Student: What surface of the target does this binder cover?

Tutor: The target is an NlpC/P60 domain-containing protein from Pseudomonadota. The binder, a nanobody, covers a patch where a helix meets strands and loops, with hydrophobic side chains beside charged ones. No binder here has been made or tested; all structures and binding effects are predictions.

Student: These are the sequences, numbered sequentially along each chain rather than by an antibody scheme.

Target: MHITPVFRSRTWQLTAALLITATLAGCGHSPSKSAPPSGHTYSPVAPADPAAASSVLMRALGLVGTPYRYGGNTPESGFDCSGLVTYVYRDMLALNLPRTSRELAAIQGPKIATDRLTAGDLVFFGDKGNVWHVGIYVGEGRFVHAPSTGGTVRLDYLDGPYWRNHYTGAKRVLR

Starting binder: DVQLQASGGGSVQAGGSLRLSCVASQNLSGSDVTGWYRQVPGSQRERVALIFSSTIFYAGSVEGRFTISRDNAKNSIYLQMNNLKPEDSAVYYCRAIDRDDYWGQGTQVTVSS

A model of the two together, with the target as the first chain:
Amino acid sequence: MHITPVFRSRTWQLTAALLITATLAGCGHSPSKSAPPSGHTYSPVAPADPAAASSVLMRALGLVGTPYRYGGNTPESGFDCSGLVTYVYRDMLALNLPRTSRELAAIQGPKIATDRLTAGDLVFFGDKGNVWHVGIYVGEGRFVHAPSTGGTVRLDYLDGPYWRNHYTGAKRVLR
Amino acid sequence: DVQLQASGGGSVQAGGSLRLSCVASQNLSGSDVTGWYRQVPGSQRERVALIFSSTIFYAGSVEGRFTISRDNAKNSIYLQMNNLKPEDSAVYYCRAIDRDDYWGQGTQVTVSS
Repeated sequence: MHITPVFRSRTWQLTAALLITATLAGCGHSPSKSAPPSGHTYSPVAPADPAAASSVLMRALGLVGTPYRYGGNTPESGFDCSGLVTYVYRDMLALNLPRTSRELAAIQGPKIATDRLTAGDLVFFGDKGNVWHVGIYVGEGRFVHAPSTGGTVRLDYLDGPYWRNHYTGAKRVLR
Repeated sequence: DVQLQASGGGSVQAGGSLRLSCVASQNLSGSDVTGWYRQVPGSQRERVALIFSSTIFYAGSVEGRFTISRDNAKNSIYLQMNNLKPEDSAVYYCRAIDRDDYWGQGTQVTVSS
């Protein structure tokens, strides 16, 4: 029996194209699933303020599954990448961070090596000095972020094939 | 994709103990976030205990009484609950996060005074 659903291939290609155009809205496009890290060993670096880091980590993980929304700032409306960050830090710590990923990346502070990351650090992604994405590092080379239209807040790997190629650095916003 | 099967709930008198188990259908080793949550009718689901990396977090109300553990060889997460109080009565849900968010179906714990 020969079954060829030829019509599905065209329809699904158009659907995929529409998803790609939505990534121009200020947060980067990401794969829905990442491969495990490719050989990086992430040290279990203890944060300077474990209670603050724990509060941020637990809140961020609790928001996994929330829909992405361009310009979104709340769990009820959904989040974009930097909206998730500003919400979590304000909600848990009353810490007012800049609203955009570019402004977050511009926060004063030392460079943080990948093997010195700790829970609550912000991790940034971009191209050629242009930051367009941010997430919250939660340890073990993993970060929580709101990836793009059609997606949800989720956990990804820094060393995943897509994110590794766009990583630009980190900022420590918890003392 | 990942199925979580929670078990071990039941009824006990205050001061008693229960051990909850959660078996995953796939390997949860290494990078997974795993934990236990509970919910009383009419309330939001609250975190009880969480394992991430080498760190364990407990809700203040259960610290010292509950112990979370993970056995990667058995793809299992456990919650040992000692010195149970009526306030611990709830449906307990196990959770795993690995790119995607997975929840167990819950197991009822009832602590009578």

How do they meet at first?

Tutor: In the binder's CDR2 loop, F52 rests on target V138, G139 and R142, S53 hydrogen-bonds to E140, and F57 lies against the helix around M58, as does framework R47. Binder V33, R95 and I97 gather around target L61, and binder D101 touches V64. Each step mutates the current lead, initially this design.

Student: For binding, is Y102Q in CDR3 an upgrade or a downgrade?

Tutor: A predicted downgrade. Y102 has no steady contact with the target, and the variant cannot be placed reliably, so contacts do not explain the loss.

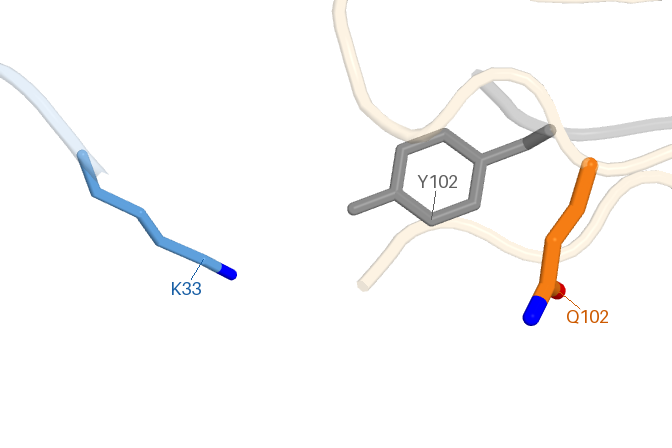
Y102Q near target K33, with the old side chain gray, the new one orange and target residues blue. The close-ups each come from a single predicted structure, whose polar contacts are dashed; the text follows the consensus of the predictions, so the two can differ.

Student: Does D100L, also in CDR3, weaken binding?

Tutor: Yes, in the prediction it does. The aspartate has no lasting partner on the target, and the leucine variant has no dependable pose. The cause remains unclear.

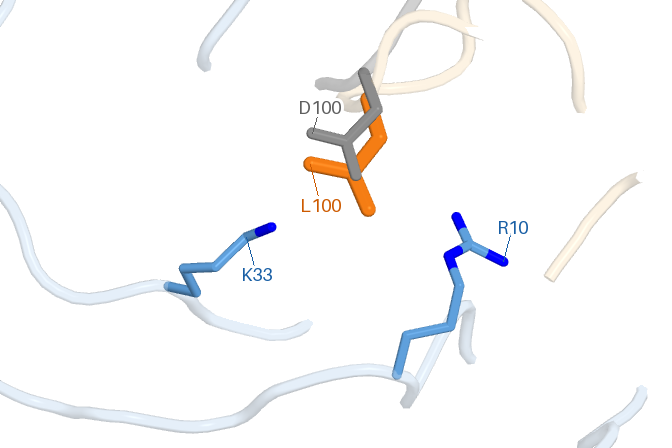
D100L, with target R10 and K33.

Student: Any binding benefit from D98L in the same loop?

Tutor: Yes, a predicted benefit, and it becomes the current lead. D98 only grazes target R142, whereas L98 hydrogen-bonds to it through its own backbone. The binder shifts: its V33 gains target L155, while its R47, R95 and D101 lose their contacts with M58, L61 and V64, respectively. Since any residue offers a backbone, leucine probably helps indirectly, by changing how the loop sits.

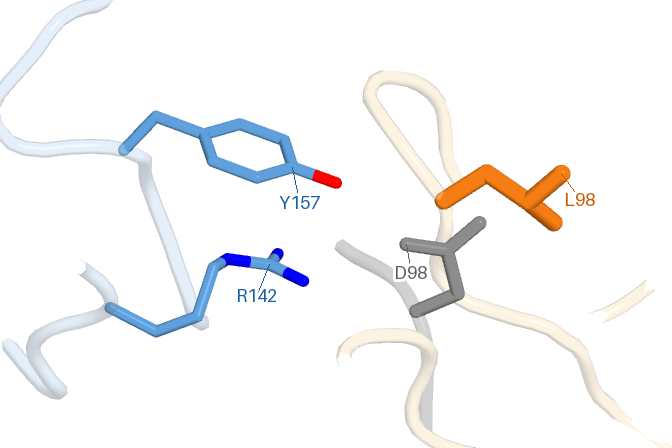
D98L, with target R142 and Y157.

Student: Assume F52L is introduced in CDR2. Is binding predicted to drop?

Tutor: Yes, it is predicted to drop. F52 now lies against target L61, V138, E140 and R142. Leucine keeps the greasy character but lacks the flat ring, which suggests that shape matters, although the variant's placement is uncertain.

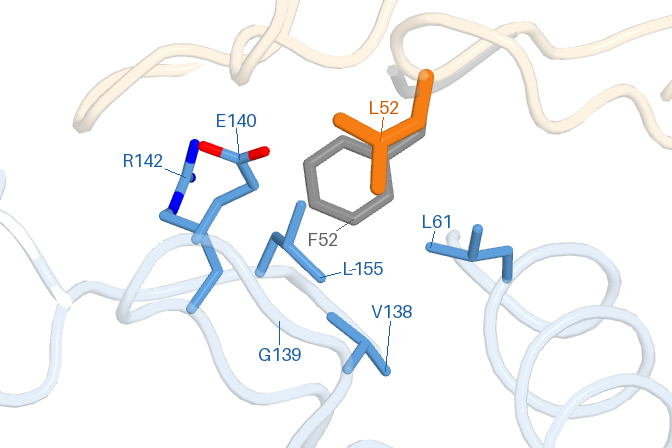
F52L, with target L61, V138, E140 and R142.

Student: Could F52H cost the binder some of its grip?

Tutor: Yes, the predicted grip loosens sharply, and no trustworthy pose emerges. Histidine has a ring, but a smaller, polar one that probably suits target L61 and V138 poorly.

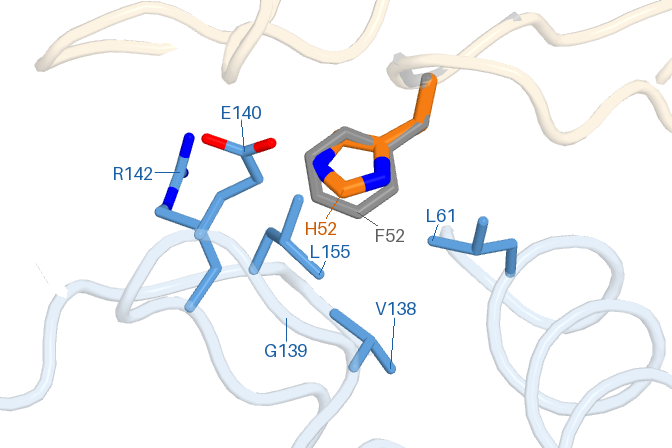
F52H, with target L61, V138, E140 and R142.

Student: After F52V, does the binder attach better than before?

Tutor: No, it is expected to attach far less well. Its position is unresolved, but a short, branched valine probably cannot span the surface that phenylalanine covers.

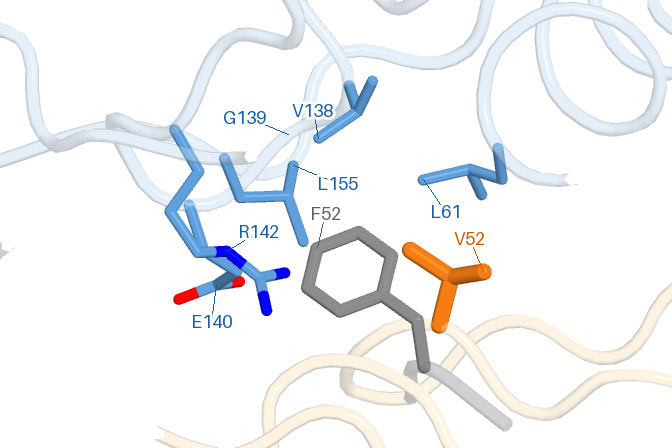
F52V, with target L61, V138, E140 and R142.

Student: Is D32H in CDR1 an upgrade or a downgrade?

Tutor: A computed downgrade. D32 brushes target R142 and Y157, while histidine brushes only R142. The binder moves, bringing its S31 against Y157 and taking its V33 off L155. Removing a negative charge near the target's arginine may be the cost.

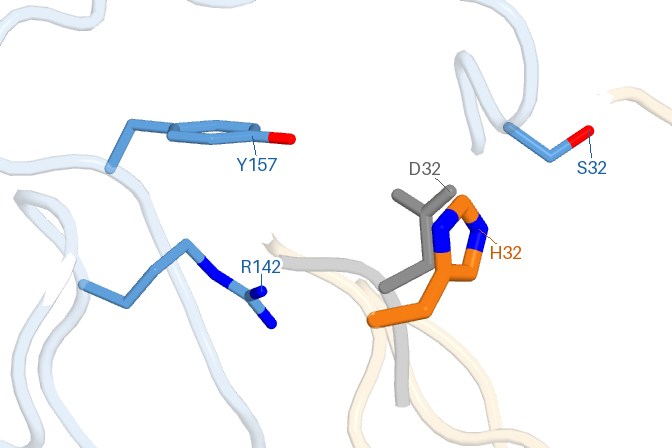
D32H, with target S32, R142 and Y157.

Student: Does R99I in CDR3 weaken binding?

Tutor: Yes, it is predicted to. R99 leans on target P37, in a loop, and the isoleucine variant has no reliable placement. A branched side chain with no polar group may fit poorly here.

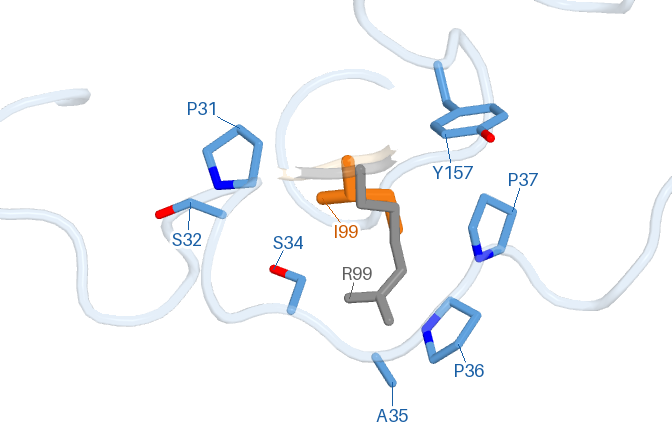
R99I, with target S34, A35, P36 and P37.

Student: Any binding benefit from V33W in CDR1?

Tutor: None. It is a large predicted liability. V33 sits against target L155, and the much bulkier tryptophan may not have room, though there is no dependable pose to confirm a clash.

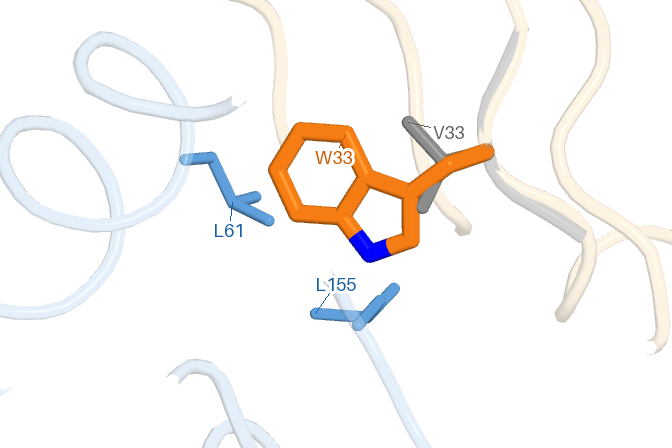
V33W, with target L61 and L155.

Student: Suppose F52Q goes in. Is binding predicted to drop?

Tutor: Yes, it is predicted to drop steeply. The variant's contacts are uncertain, but a flexible, polar amide seems a poor substitute for a ring lying on target L61 and V138.

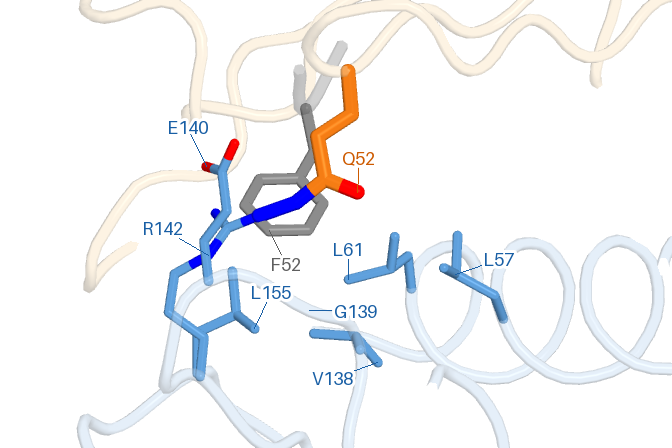
F52Q, with target L57, L61, V138 and R142.

Student: Could F52T loosen the binder's grip?

Tutor: Yes, the modelled grip loosens greatly, again without a convincing pose. Threonine is as short as valine and more polar, so it likely leaves the same target surface uncovered.

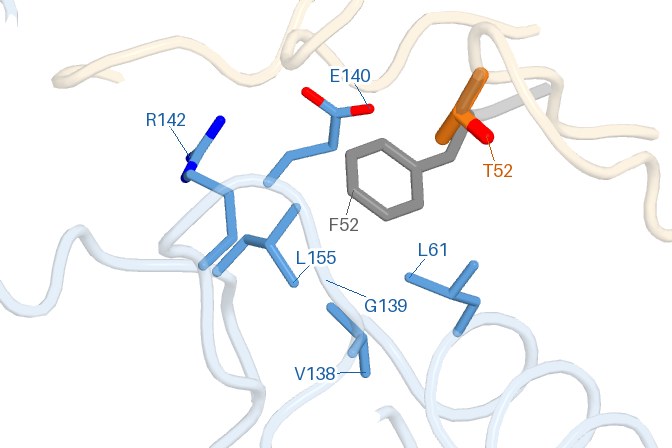
F52T, with target L61, V138, E140 and R142.

Student: Does the binder attach better after F52W?

Tutor: No, it is predicted to attach much less well. Tryptophan is aromatic, but its double ring may be too large for the space F52 occupies. That is an inference, since this variant cannot be positioned with confidence either.

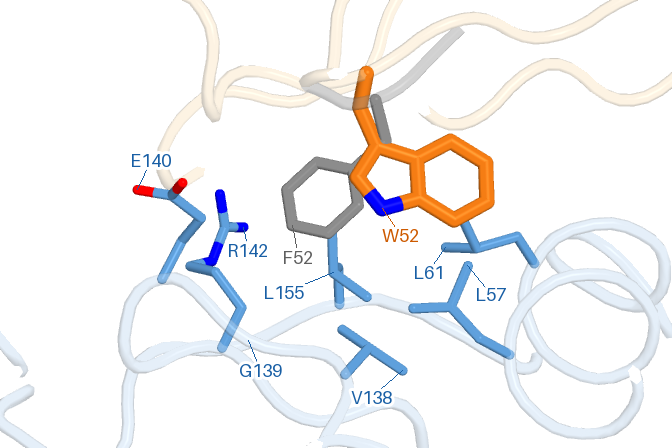
F52W, with target L57, L61, V138 and R142.

Student: For binding, is R99N an upgrade or a downgrade?

Tutor: A large predicted upgrade, making D98L+R99N the current lead. Where arginine touches target P37, asparagine lies against R154 and hydrogen-bonds to D156 and the backbone of L155. Its own backbone also pairs with that of L155. As the pose shifts, binder S31 bonds to Y157, R47 regains M58 and F57 meets S54, while V33 leaves L155. A neutral, polar residue may let CDR3 settle along this target strand, where R154 could repel an arginine.

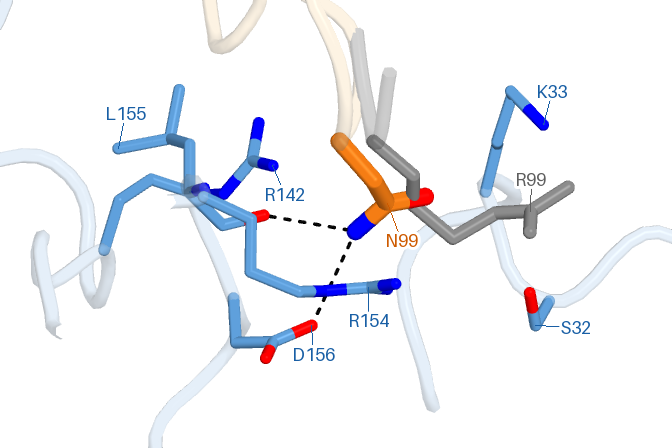
R99N, with target R154, L155 and D156.

Student: Does L98G weaken binding?

Tutor: Yes, as modelled it does. Glycine keeps the backbone bond to target R142 but lacks leucine's contact with K33. The binder shifts, gaining hydrogen bonds from its S31 to R142 and its R47 to M58. It loses those from S31 to Y157 and R95 to L61, along with N99's backbone pairing with L155. Glycine's flexibility may unsettle a loop that leucine holds in place.

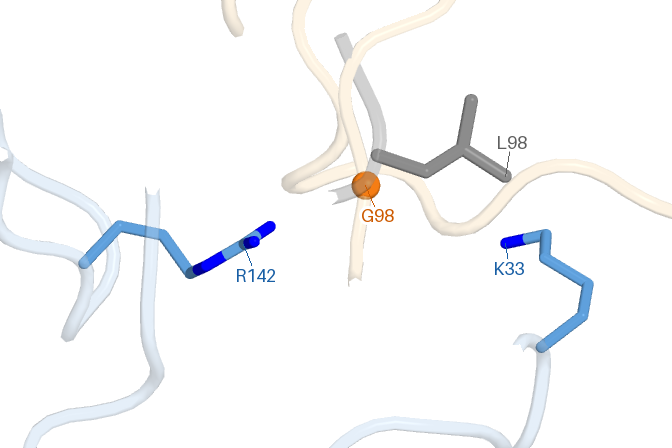
L98G, with target K33 and R142.

Student: Any binding benefit from F52Y?

Tutor: No predicted benefit and no harm, so the current lead keeps F52. Tyrosine still covers target V138, G139 and E140, and it adds hydrogen bonds to the backbones of V138 and G139 while giving up contact with R142. The shared six-membered ring seems to be what counts.

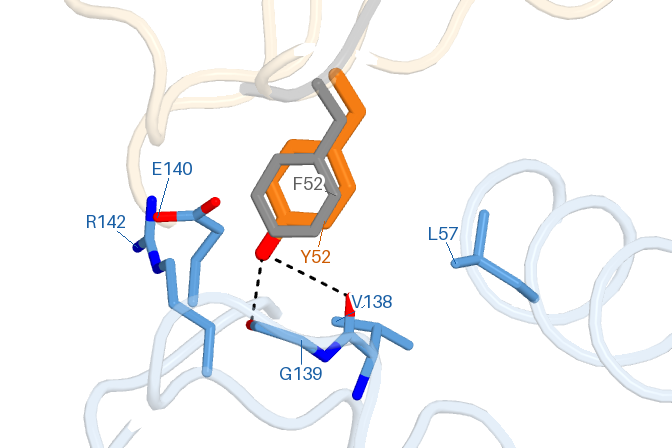
F52Y, with target V138, G139, E140 and R142.

Student: Assume D100T is introduced. Is binding predicted to drop?

Tutor: No, it is predicted to rise, and D100T joins the current lead. Both residues only skim target V64, T152 and R154, and binder R95 loses a hydrogen bond to the backbone of V64, so contacts do not explain the gain. A small, neutral, polar residue may suit the loop, though the earlier leucine comparison involves a different lead.

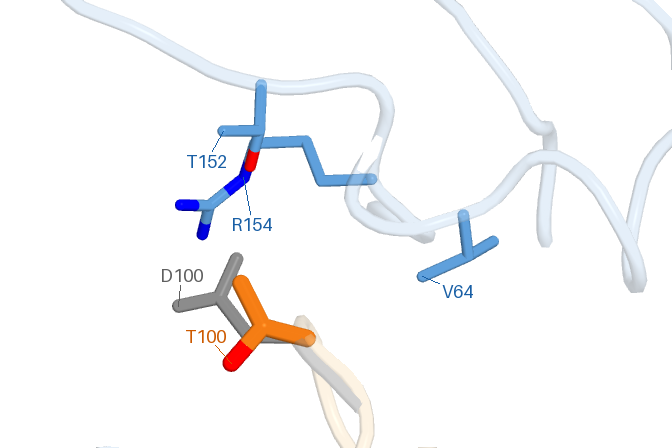
D100T, with target V64, T152 and R154.

Student: Could N99Y cost the binder some of its grip?

Tutor: No, the predicted grip tightens, and the current lead takes Y99. Asparagine's side-chain bonds to target L155 and D156 go, but the backbone pairing with L155 stays. Tyrosine lies against K33, S34, R154, D156 and Y157 and hydrogen-bonds to the backbones of S34 and A35, while binder F57 loses S54. Its longer reach appears to bridge the target's strand and neighbouring loop.

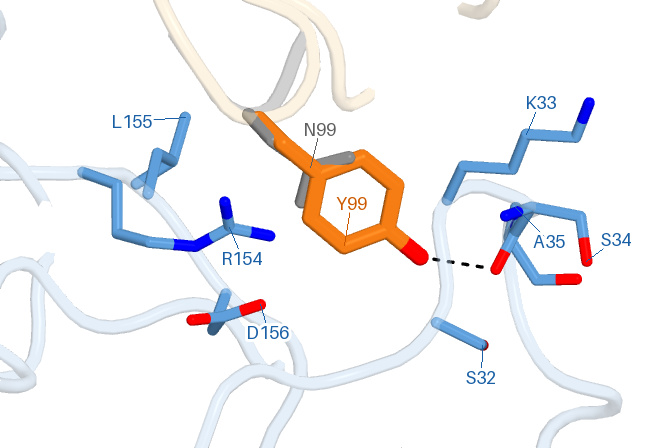
N99Y, with target K33, S34, A35, R154, L155 and D156.

Student: After G30S in CDR1, does the binder attach better?

Tutor: No, it is expected to attach about as before, and the mutation is not kept. Neither residue steadily contacts the target. Binder F57 regains target S54, with no evident benefit.

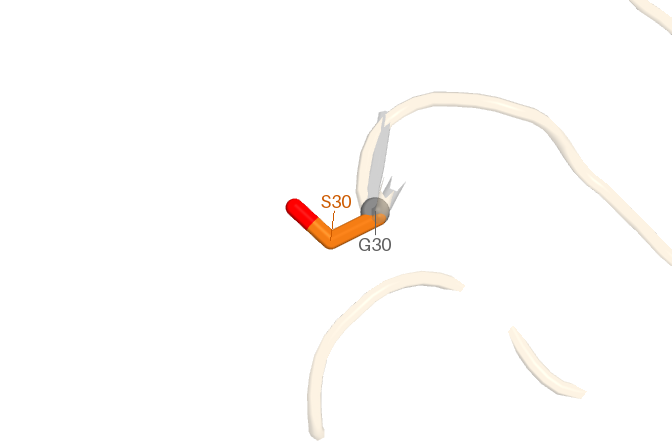
G30S, with no target residue close enough to be drawn.

Student: Which design is best overall?

Tutor: The one carrying D98L+R99Y+D100T relative to the start. It is predicted to bind far better than the starting nanobody, and its interface is modelled with confidence.

Final binder: DVQLQASGGGSVQAGGSLRLSCVASQNLSGSDVTGWYRQVPGSQRERVALIFSSTIFYAGSVEGRFTISRDNAKNSIYLQMNNLKPEDSAVYYCRAILYTDYWGQGTQVTVSS

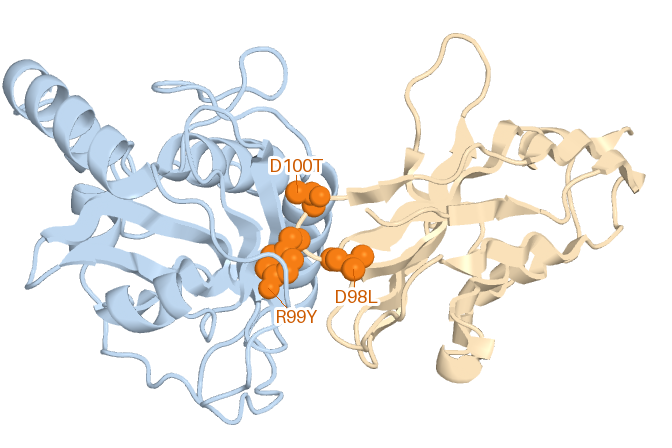
The final complex, with the target pale blue, the binder pale orange and the side chains of D98L+R99Y+D100T as orange spheres.

Student: What does this target want from a binder?

Tutor: The predictions favor a CDR3 whose backbone bonds to target R142 and L155. Leucine does better than aspartate or glycine at binder position 98. Position 99 prefers a neutral side chain that can hydrogen-bond, especially tyrosine, which also reaches target S34 and A35. Threonine is favored at 100, for unclear reasons.

Binder position 52 calls for phenylalanine or tyrosine against target V138, G139 and E140. Around it, binder V33 and I97 cover target L61, while R47, L50 and F57 cover M58. In the final model, binder D32 forms a salt bridge with target R142, S31 bonds to Y157, S53 to E140, and R95 to the backbones of L61 and V64, though most of these supporting positions are never varied.

The predictions argue against smaller side chains or tryptophan at binder position 52, tryptophan at 33, histidine at 32, isoleucine at 99, leucine at 100 and glutamine at 102. They favor keeping a well-fitted ring in CDR2 while CDR3 settles along the target's strand.